The starting design is an 89-residue minibinder that rests its second and third helices against an EthD family reductase from Sphingomonadaceae. All structures and binding outcomes here are computed, not measured.

Target sequence: MYLFTFLYPRPQGRAFGYEHHQNVHMPMGLALVKKHLGVQPDFYWVERIGENDPASQEKYAAIVHLCFAKEEDRDRILEMPGVAEAAQLQADYANYTDTPPEIRRSRLVMVNDIAKETARFGAV

Starting binder: GPLIDMDAFEGIDPDSDDVDELQDGIEEIREELEEALEELDEDDEDYEEKYTVITSLIAQADRIANHSNVRALRFAIKQQFAYIRQFLV

Predicted structure:
């Protein structure tokens, strides 16, 4: 399976807006990806870092992982800046941060549920 | 070698309150992206990825070049820099 990861730097001039990001930005972004690129992740997950620690020195406040079965579907995310309706995402980021995310791409090769001794492998 | 030198953008303040400065910065970035597209080698092992990033960023820059929303302009410049640093440097 193929990951597209967004790493959100901790903002300097405000607190990271965890609830807005999760409840407004993420659904809007996924809807635009499906509408304009014709792809969607099979699943995604979001990490919140230092959410209850106003003195947190962690580099990132949040991390988003989009998980795709196909590498080509994952890589279409690179087209999003060029999508005209993506201006809604550009206007919305200031409601929860002051810095755009960093991006990483990786291959997810194993997920193991140790309690059930179940292993999952990414698409090969 | 790098298609774009980030030093070309050292005069751009992505946190400016001045719409005209932000618009000028977007246009300067767009011009560098267009030059990079002309220089992109079809034999580059990352050709398709670089082509997608460059064309997507040019399309974004063209769309927002005349916008008066300071927050949208700042985000666009910062996103342009993040993508350029990662894929075109």
């Amino acid at each position: 399976m193929y990951l597209f990861t967004f790493l959100y730097p901790r903002p300097q001039g405000r607190a990271f807006g965890y609830e807005h990001h999760q409840n407004v930005h993420m659904p809007m972004g996924l809807a635009l990806v499906k509408k304009h690129l014709g792809v969607q992740p099979d699943f995604y997950w979001v990490e919140r870092i230092g959410e209850n620690d106003p003195a947190s020195q962690e580099k990132y406040a949040a991390i988003v992982h989009l998980c795709f079965a196909k590498e080509e579907d994952r890589d279409r995310i690179l087209e999003m800046p060029g999508v005209a309706e993506a201006a809604q995402l550009q206007a919305d980021y200031a409601n929860y941060t002051d810095t755009p995310p960093e991006i990483r791409r990786s291959r997810l090769v194993m997920v193991n549920d140790i309690a059930k001794e179940t292993a999952r492998f990414g698409a090969v | 070698g790098p298609l774009i030198d980030m030093d070309a953008f050292e005069g751009i303040d992505p946190d400016s309150d001045d719409v005209d400065e932000l618009q000028d910065g977007i246009e300067e970035i767009r011009e560098e992206l267009e030059e990079a597209l002309e220089e992109l080698d079809e034999d580059d092992e990352d050709y398709e990825e670089k082509y997608t990033v460059i064309t997507s960023l040019i399309a974004q820059a063209d769309r927002i070049a005349n916008h008066s929303n300071v927050r949208a302009l700042r985000f666009a410049i910062k996103q342009q820099f993040a993508y350029i640093r990662q894929f075109l440097v």

Binder helix 2 lies along target residues Leu78 to Ala84, while helix 3 crosses the target's Tyr93, its Asp98 to Pro100 loop and the strand carrying Ile103. Below, mutated residues are always the binder's, and the partners they touch are the target's.

## Variant 1

Q: In helix 2, Arg63 hydrogen-bonds to the target backbone at Pro81, Gly82 and Ala84. In helix 3, Phe75 touches Tyr93 and Pro100. What do Arg63 to Lys and Phe75 to Met do?

A: Predicted binding is stronger, making this the current lead. Lys63 keeps the Gly82 bond, and Met75 adds contacts with Asp98 and Thr99. A flexible chain may follow this loop better than a ring, though the mutations are not separated here.

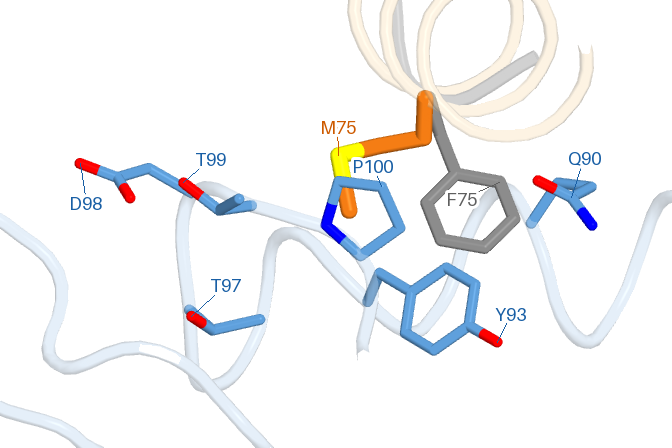
Phe75 (gray) to Met (orange), with target residues including Tyr93 and Pro100 in blue. Throughout, dashed lines are the polar contacts of just the one model drawn; a bond that most other predictions lack is treated as absent in the text.

## Variant 2

Q: Helix 3's Ala76 grazes target Gln90, while Lys78 bonds to the Asp98 backbone and touches Pro100. How do Ala76 to Leu and Lys78 to Trp fare?

A: Predicted affinity decreases sharply. Trp78 keeps Pro100 but loses the hydrogen bond, and Leu76 still hardly reaches Gln90. The added bulk apparently fails to replace a polar anchor.

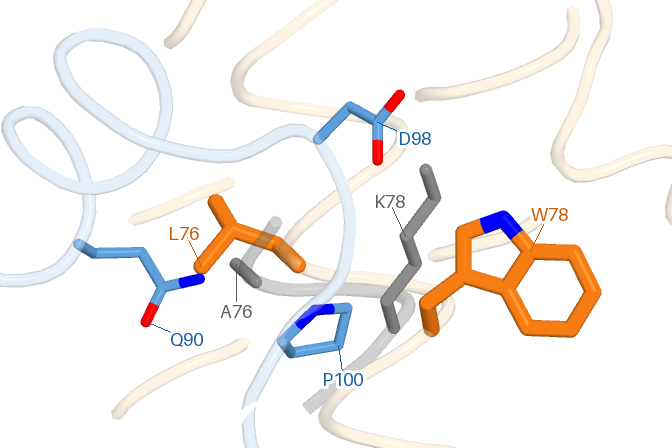
Lys78 to Trp and Ala76 to Leu, with target Gln90, Asp98 and Pro100.

## Variant 3

Q: Glu49 in helix 2 forms a salt bridge with target Arg105. In helix 3, Gln79 bonds to Gln90, Tyr83 touches Ile103, and both meet Pro81. What follows from Glu49 to Arg, Gln79 to His and Tyr83 to Val?

A: The set is predicted to be strongly deleterious, and no reliable binding arrangement emerges. Charge repulsion at target Arg105 and lost packing could both contribute.

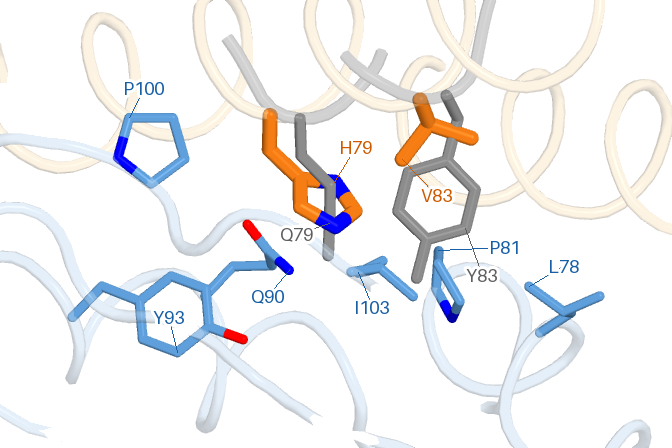
Gln79 to His and Tyr83 to Val, with target Pro81, Gln90 and Ile103.

## Variant 4

Q: Leu57 in helix 2 touches target Pro81, and Phe87 in helix 3 covers Leu78 and Ile103. What about Leu57 to Met with Phe87 to Tyr?

A: Predicted binding is weaker. Met57 lets go of Pro81, while Tyr87 keeps both partners but may bring an unwelcome hydroxyl to this nonpolar patch.

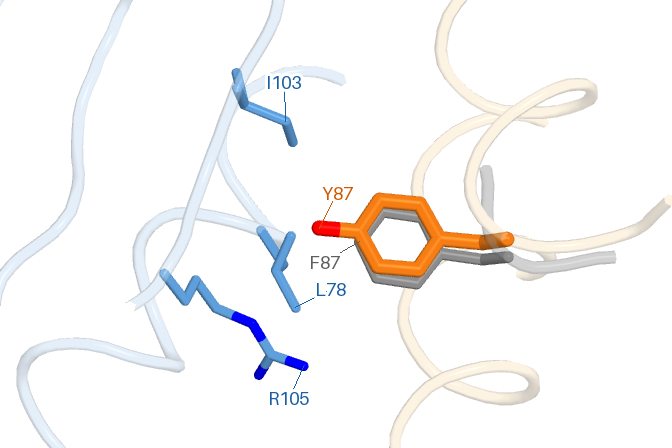
Phe87 to Tyr, with target Leu78, Ile103 and Arg105.

## Variant 5

Q: Neither Ile64 in helix 2 nor Ala82 in helix 3 consistently touches the target. What happens with Ile64 to Met and Ala82 to Arg?

A: Predicted affinity increases, and both mutations carry forward. Met64 reaches target Ala87, while Arg82 bonds to the Pro100 backbone and lies against Glu102. The longer chains seem to widen the interface.

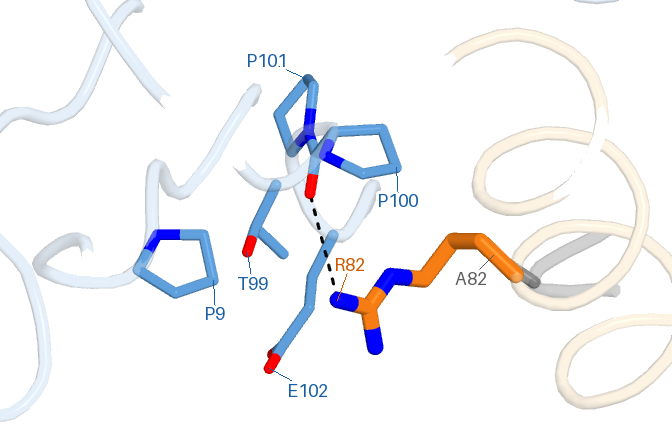
Ala82 to Arg, with target Pro100, Pro101 and Glu102.

## Variant 6

Q: Ala59 in helix 2 sits on target Gly82, and Met75 touches Tyr93, Asp98 and Thr99. How do Ala59 to Gln and Met75 to Leu compare?

A: The pair is predicted to be neutral, so the current lead stays. Gln59 keeps Gly82, and Leu75 covers the same patch plus Gln90, Ala94 and Pro100. Another aliphatic chain appears acceptable here.

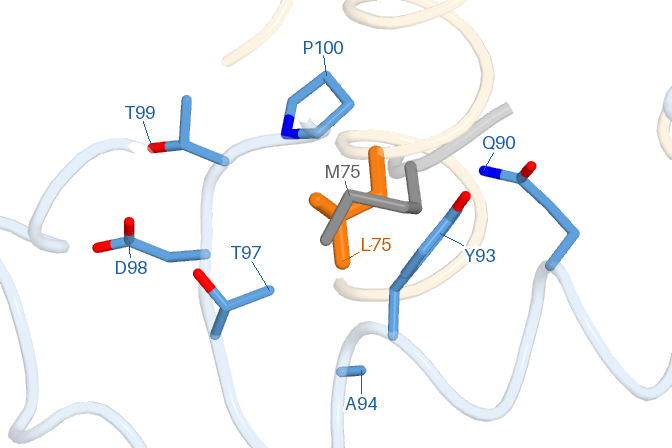
Met75 to Leu, with target Tyr93, Ala94 and Pro100.

## Variant 7

Q: Met75 lies against target Tyr93 and the adjoining loop, where Lys78 bonds to Asp98. What comes of Met75 to Tyr and Lys78 to Val?

A: Predicted binding is much weaker. The binder sits differently, with Tyr75 on Tyr93 and Pro100 and Val78 making no lasting contact. Losing hold of target Asp98 may explain the shift.

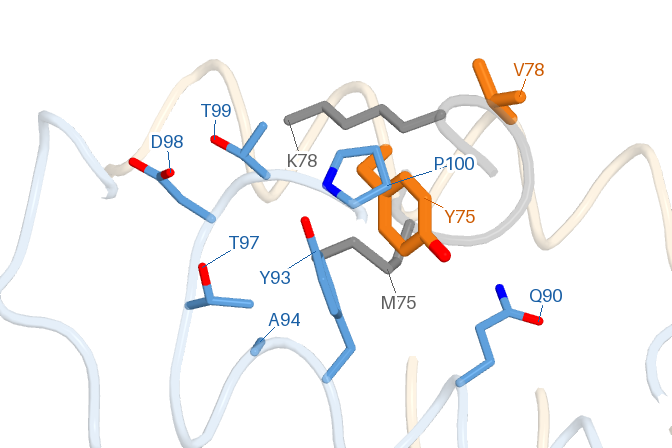
Met75 to Tyr and Lys78 to Val, with target Tyr93, Asp98 and Pro100.

## Variant 8

Q: Helix 2's Ser56 and Lys63 bond to the target backbone at Leu78 and Gly82, respectively. What if the mutations are Ser56 to Trp and Lys63 to Met?

A: Predicted affinity decreases greatly, and the binder cannot be placed with confidence. Methionine cannot donate lysine's hydrogen bond, and tryptophan is probably too large for serine's space.

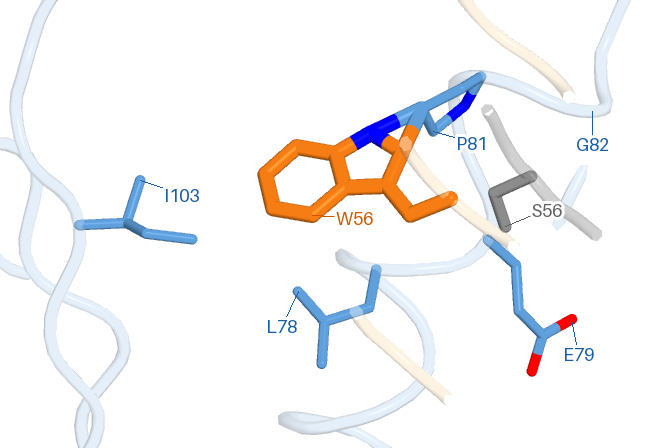
Ser56 to Trp, with target Leu78, Glu79 and Pro81.

## Variant 9

Q: Lys63 bonds to the backbone of target Gly82. What does Lys63 to Arg do alone?

A: Predicted binding is essentially unchanged, and lysine stays. Arg63 bonds to the Pro81, Gly82 and Val83 backbone, while binder Ser56 loses its bond to Leu78. Either cation seems to serve, suggesting that Met75 mattered more in variant 1.

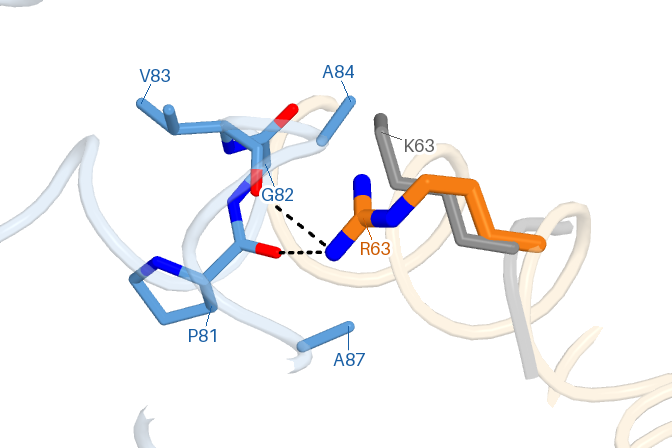
Lys63 to Arg, with target Pro81, Gly82 and Val83.

## Variant 10

Q: Ser56 bonds to target Leu78 and touches Glu79. What is the effect of Ser56 to Leu?

A: This mutation is predicted to be highly deleterious. Leu56 touches Leu78 and Pro81 without the hydrogen bond, and binder Thr52 and Ala59 lose contacts. Bulk here probably pushes helix 2 away, which would also fit variant 8.

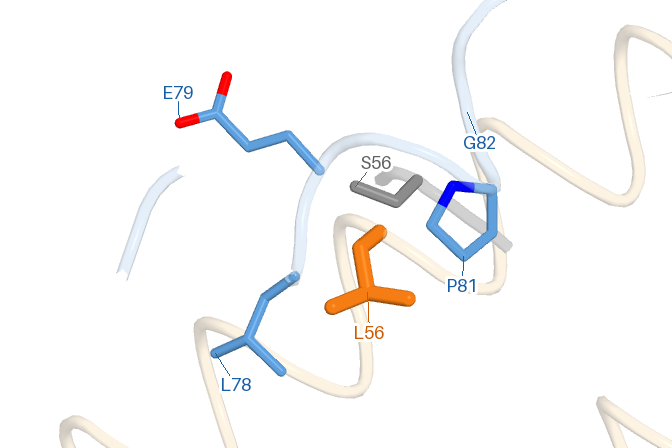
Ser56 to Leu, with target Leu78, Glu79 and Pro81.

## Variant 11

Q: Ala76 only brushes target Gln90. How does Ala76 to Glu fare?

A: Predicted binding is stronger, and this becomes the current lead. Glu76 hydrogen-bonds to Gln90, plausibly because its carboxylate can accept a bond from the amide, as the earlier leucine cannot.

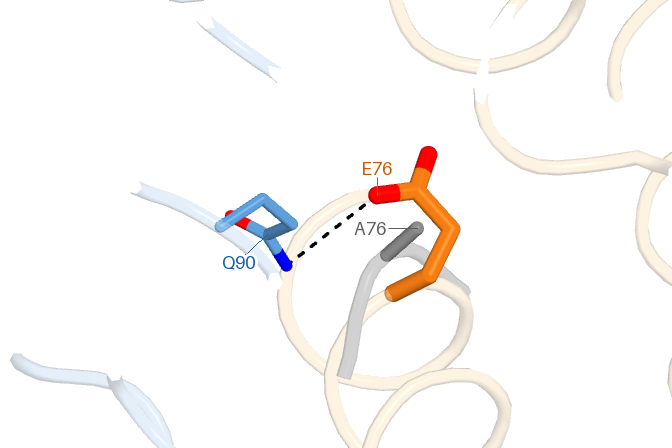
Ala76 to Glu, with target Gln90.

## Variant 12

Q: Asp62 in helix 2 has no regular partner on the target. What does Asp62 to Asn bring?

A: Predicted affinity holds about level, and the mutation is not kept. Asn62 finds no partner either, so this charge probably matters little.

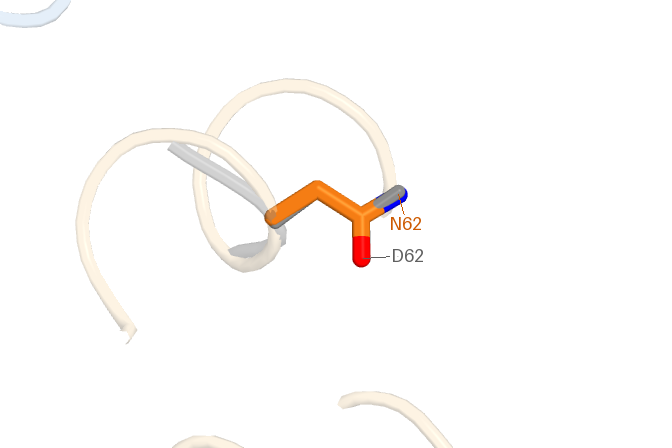
Asp62 to Asn, with no target residue near enough to draw.

## Variant 13

Q: Helix 3's Ala72 touches target Ala91, while Gln79 bonds to Gln90 and meets Pro100. What about Ala72 to Asp and Gln79 to Arg?

A: Predicted binding is far weaker. Both positions keep their partners, but binder Gln60 and Met64 lose contact with Gln90, and Met64 also leaves Ala87. Arginine may crowd the site, or aspartate may suit its nonpolar neighbor poorly.

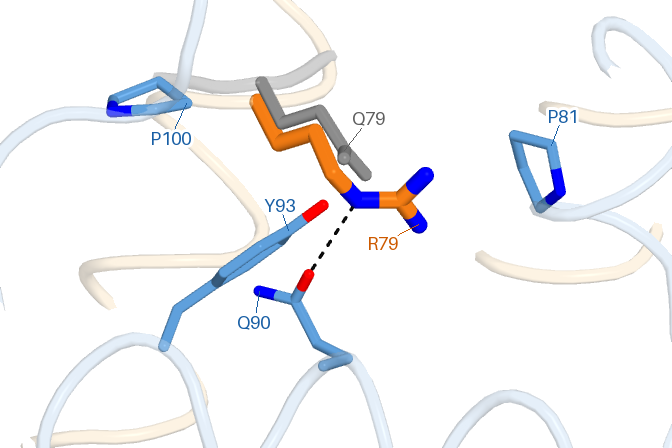
Gln79 to Arg, with target Pro81, Gln90 and Pro100.

## Variant 14

Q: Met64 touches target Ala87 and Gln90, and Glu76 bonds to Gln90. What follows from Met64 to Val and Glu76 to Asp?

A: Predicted affinity decreases. Val64 loses its contacts and Asp76 scarcely meets Gln90, so both chains look too short.

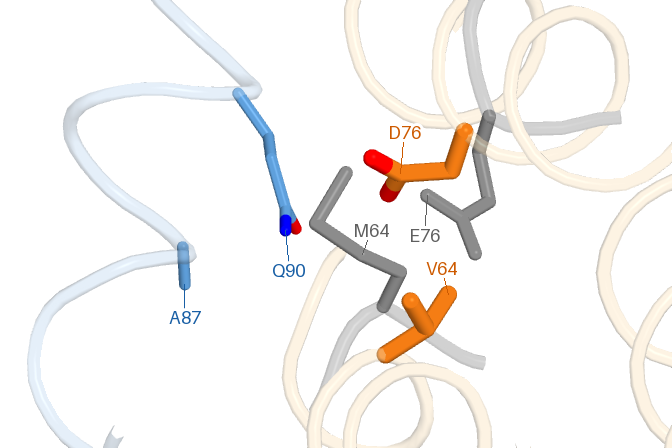
Met64 to Val and Glu76 to Asp, with target Ala87 and Gln90.

## Variant 15

Q: Met75 touches target Tyr93 and Asp98 through Pro100, while Tyr83 rests on Ile103. How do Met75 to Trp and Tyr83 to Trp perform?

A: Together they are predicted to be strongly deleterious. Trp75 bonds to Gln90 and Trp83 adds Leu78 and Pro81, although helix 2 trades some contacts for others. The contacts do not readily explain so large a loss.

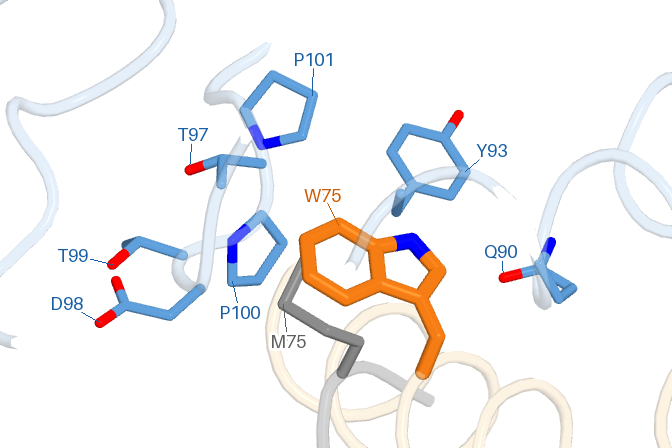
Met75 to Trp, with target Gln90, Tyr93 and Pro100.

## Variant 16

Q: Helix 2's Gln60 touches target Pro81 and Gln90, Glu76 bonds to Gln90, and Arg82 bonds to the Pro100 and Pro101 backbone. What do Gln60 to Leu, Glu76 to Ala and Arg82 to Gln do?

A: Predicted affinity increases, and all three enter the current lead. Leu60 keeps the same partners, Ala76 bonds to Gln90 through its own backbone, and Gln82 retains the Pro101 bond. Leucine may be easier to bury against proline, but no mutation can be credited alone.

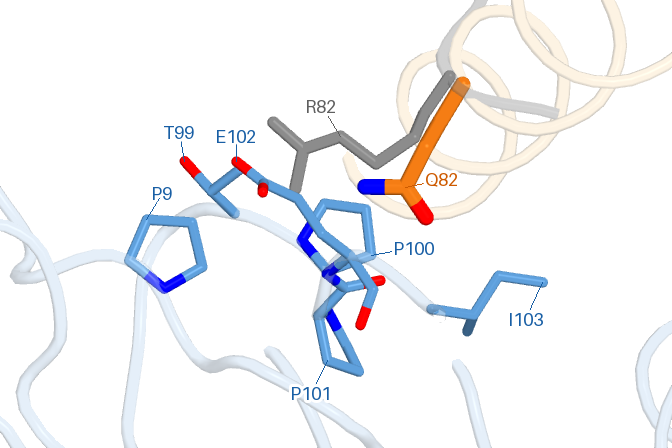
Arg82 to Gln, with target Pro100, Pro101 and Glu102.

## Variant 17

Q: Leu60 and Gln79 both meet target Pro81 and Gln90, and Met75 spans Tyr93 and the loop. What comes of Leu60 to Gln, Met75 to Phe and Gln79 to Tyr?

A: Predicted binding is much weaker. Tyr79 loses the hydrogen bond to Gln90, although Gln60 gains one, and Phe75 exchanges Ala94 for Pro100. The neighboring rings may crowd the interface.

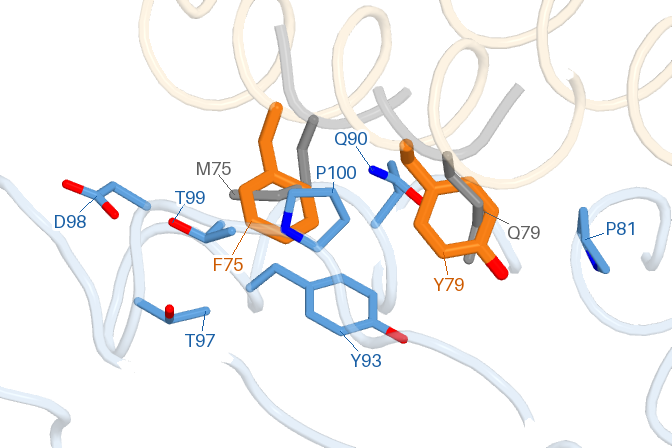
Met75 to Phe and Gln79 to Tyr, with target Gln90, Tyr93 and Pro100.

## Variant 18

Q: In helix 3, Arg71 bonds to the target's Ala94 backbone near the like-charged Arg14, Gln79 bonds to Gln90, and Gln86 to the Ile103 backbone. What about Arg71 to Tyr, Gln79 to Val and Gln86 to Tyr?

A: Predicted affinity decreases. The binder repositions, with Tyr71 on Gln12, Gly13 and Asp98, Val79 on Gln90 and Tyr86 on Gly82. The lost hydrogen bonds probably help to align helix 3.

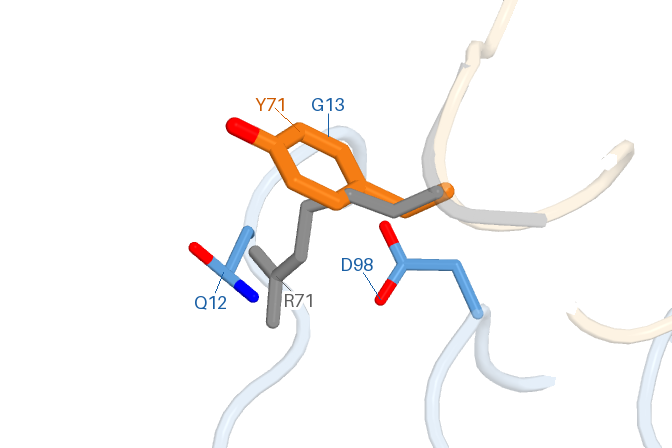
Arg71 to Tyr, with the old binder overlaid on the new pose beside target Gln12, Gly13 and Asp98.

## Variant 19

Q: Leu57 now just skims target Pro81, and Phe87 covers Leu78 and Ile103. How do Leu57 to Ser and Phe87 to Met fare?

A: The pair is predicted to be deleterious. Ser57 has no lasting contact, and Met87 only grazes Leu78 and Arg105, suggesting that a ring fills this patch better.

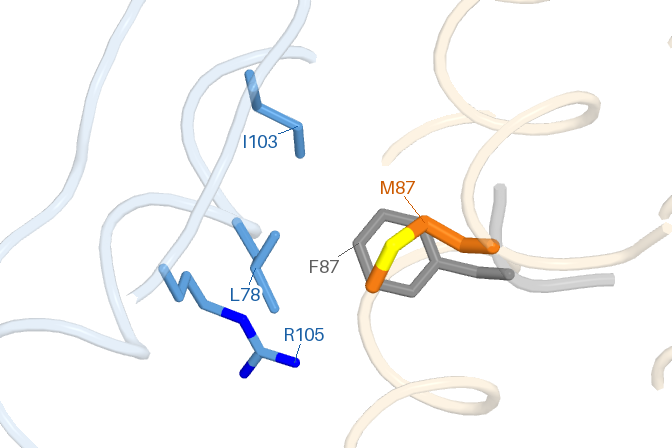
Phe87 to Met, with target Leu78, Ile103 and Arg105.

## The final design

Variant 16 is the best overall, with a confidently modelled interface and far stronger predicted binding than the start. It carries Gln60 to Leu, Arg63 to Lys, Ile64 to Met, Phe75 to Met and Ala82 to Gln.

Final binder: GPLIDMDAFEGIDPDSDDVDELQDGIEEIREELEEALEELDEDDEDYEEKYTVITSLIALADKMANHSNVRALRMAIKQQFQYIRQFLV

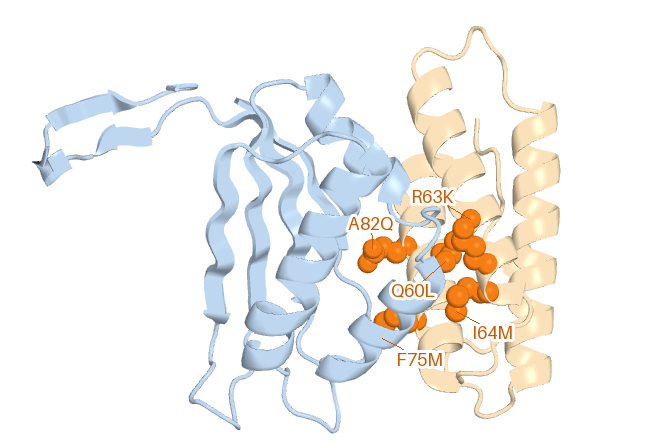
The final complex, with the target pale blue, the binder pale orange and side chains that differ from the start as orange spheres.

On binder helix 2, the predictions favor small, polar Ser56 beside target Leu78, lysine or arginine at 63 for the Gly82 backbone, and nonpolar Leu60 and Met64 against Pro81 and Ala87. Glu49 keeps its salt bridge with Arg105.

On helix 3, they favor methionine or leucine at 75 against target Tyr93 and the loop, and Phe87 over Leu78 and Ile103, with Tyr83 alongside. Binder Lys78, Gln82 and Gln86 supply hydrogen bonds to the target backbone, while Gln79 and, depending on context, alanine or glutamate at 76 engage target Gln90.

The predictions most directly disfavor bulk at binder position 56. From combined mutations, they also argue against aromatic rings at 75, shortening Met64, and replacing Lys78 or Gln79.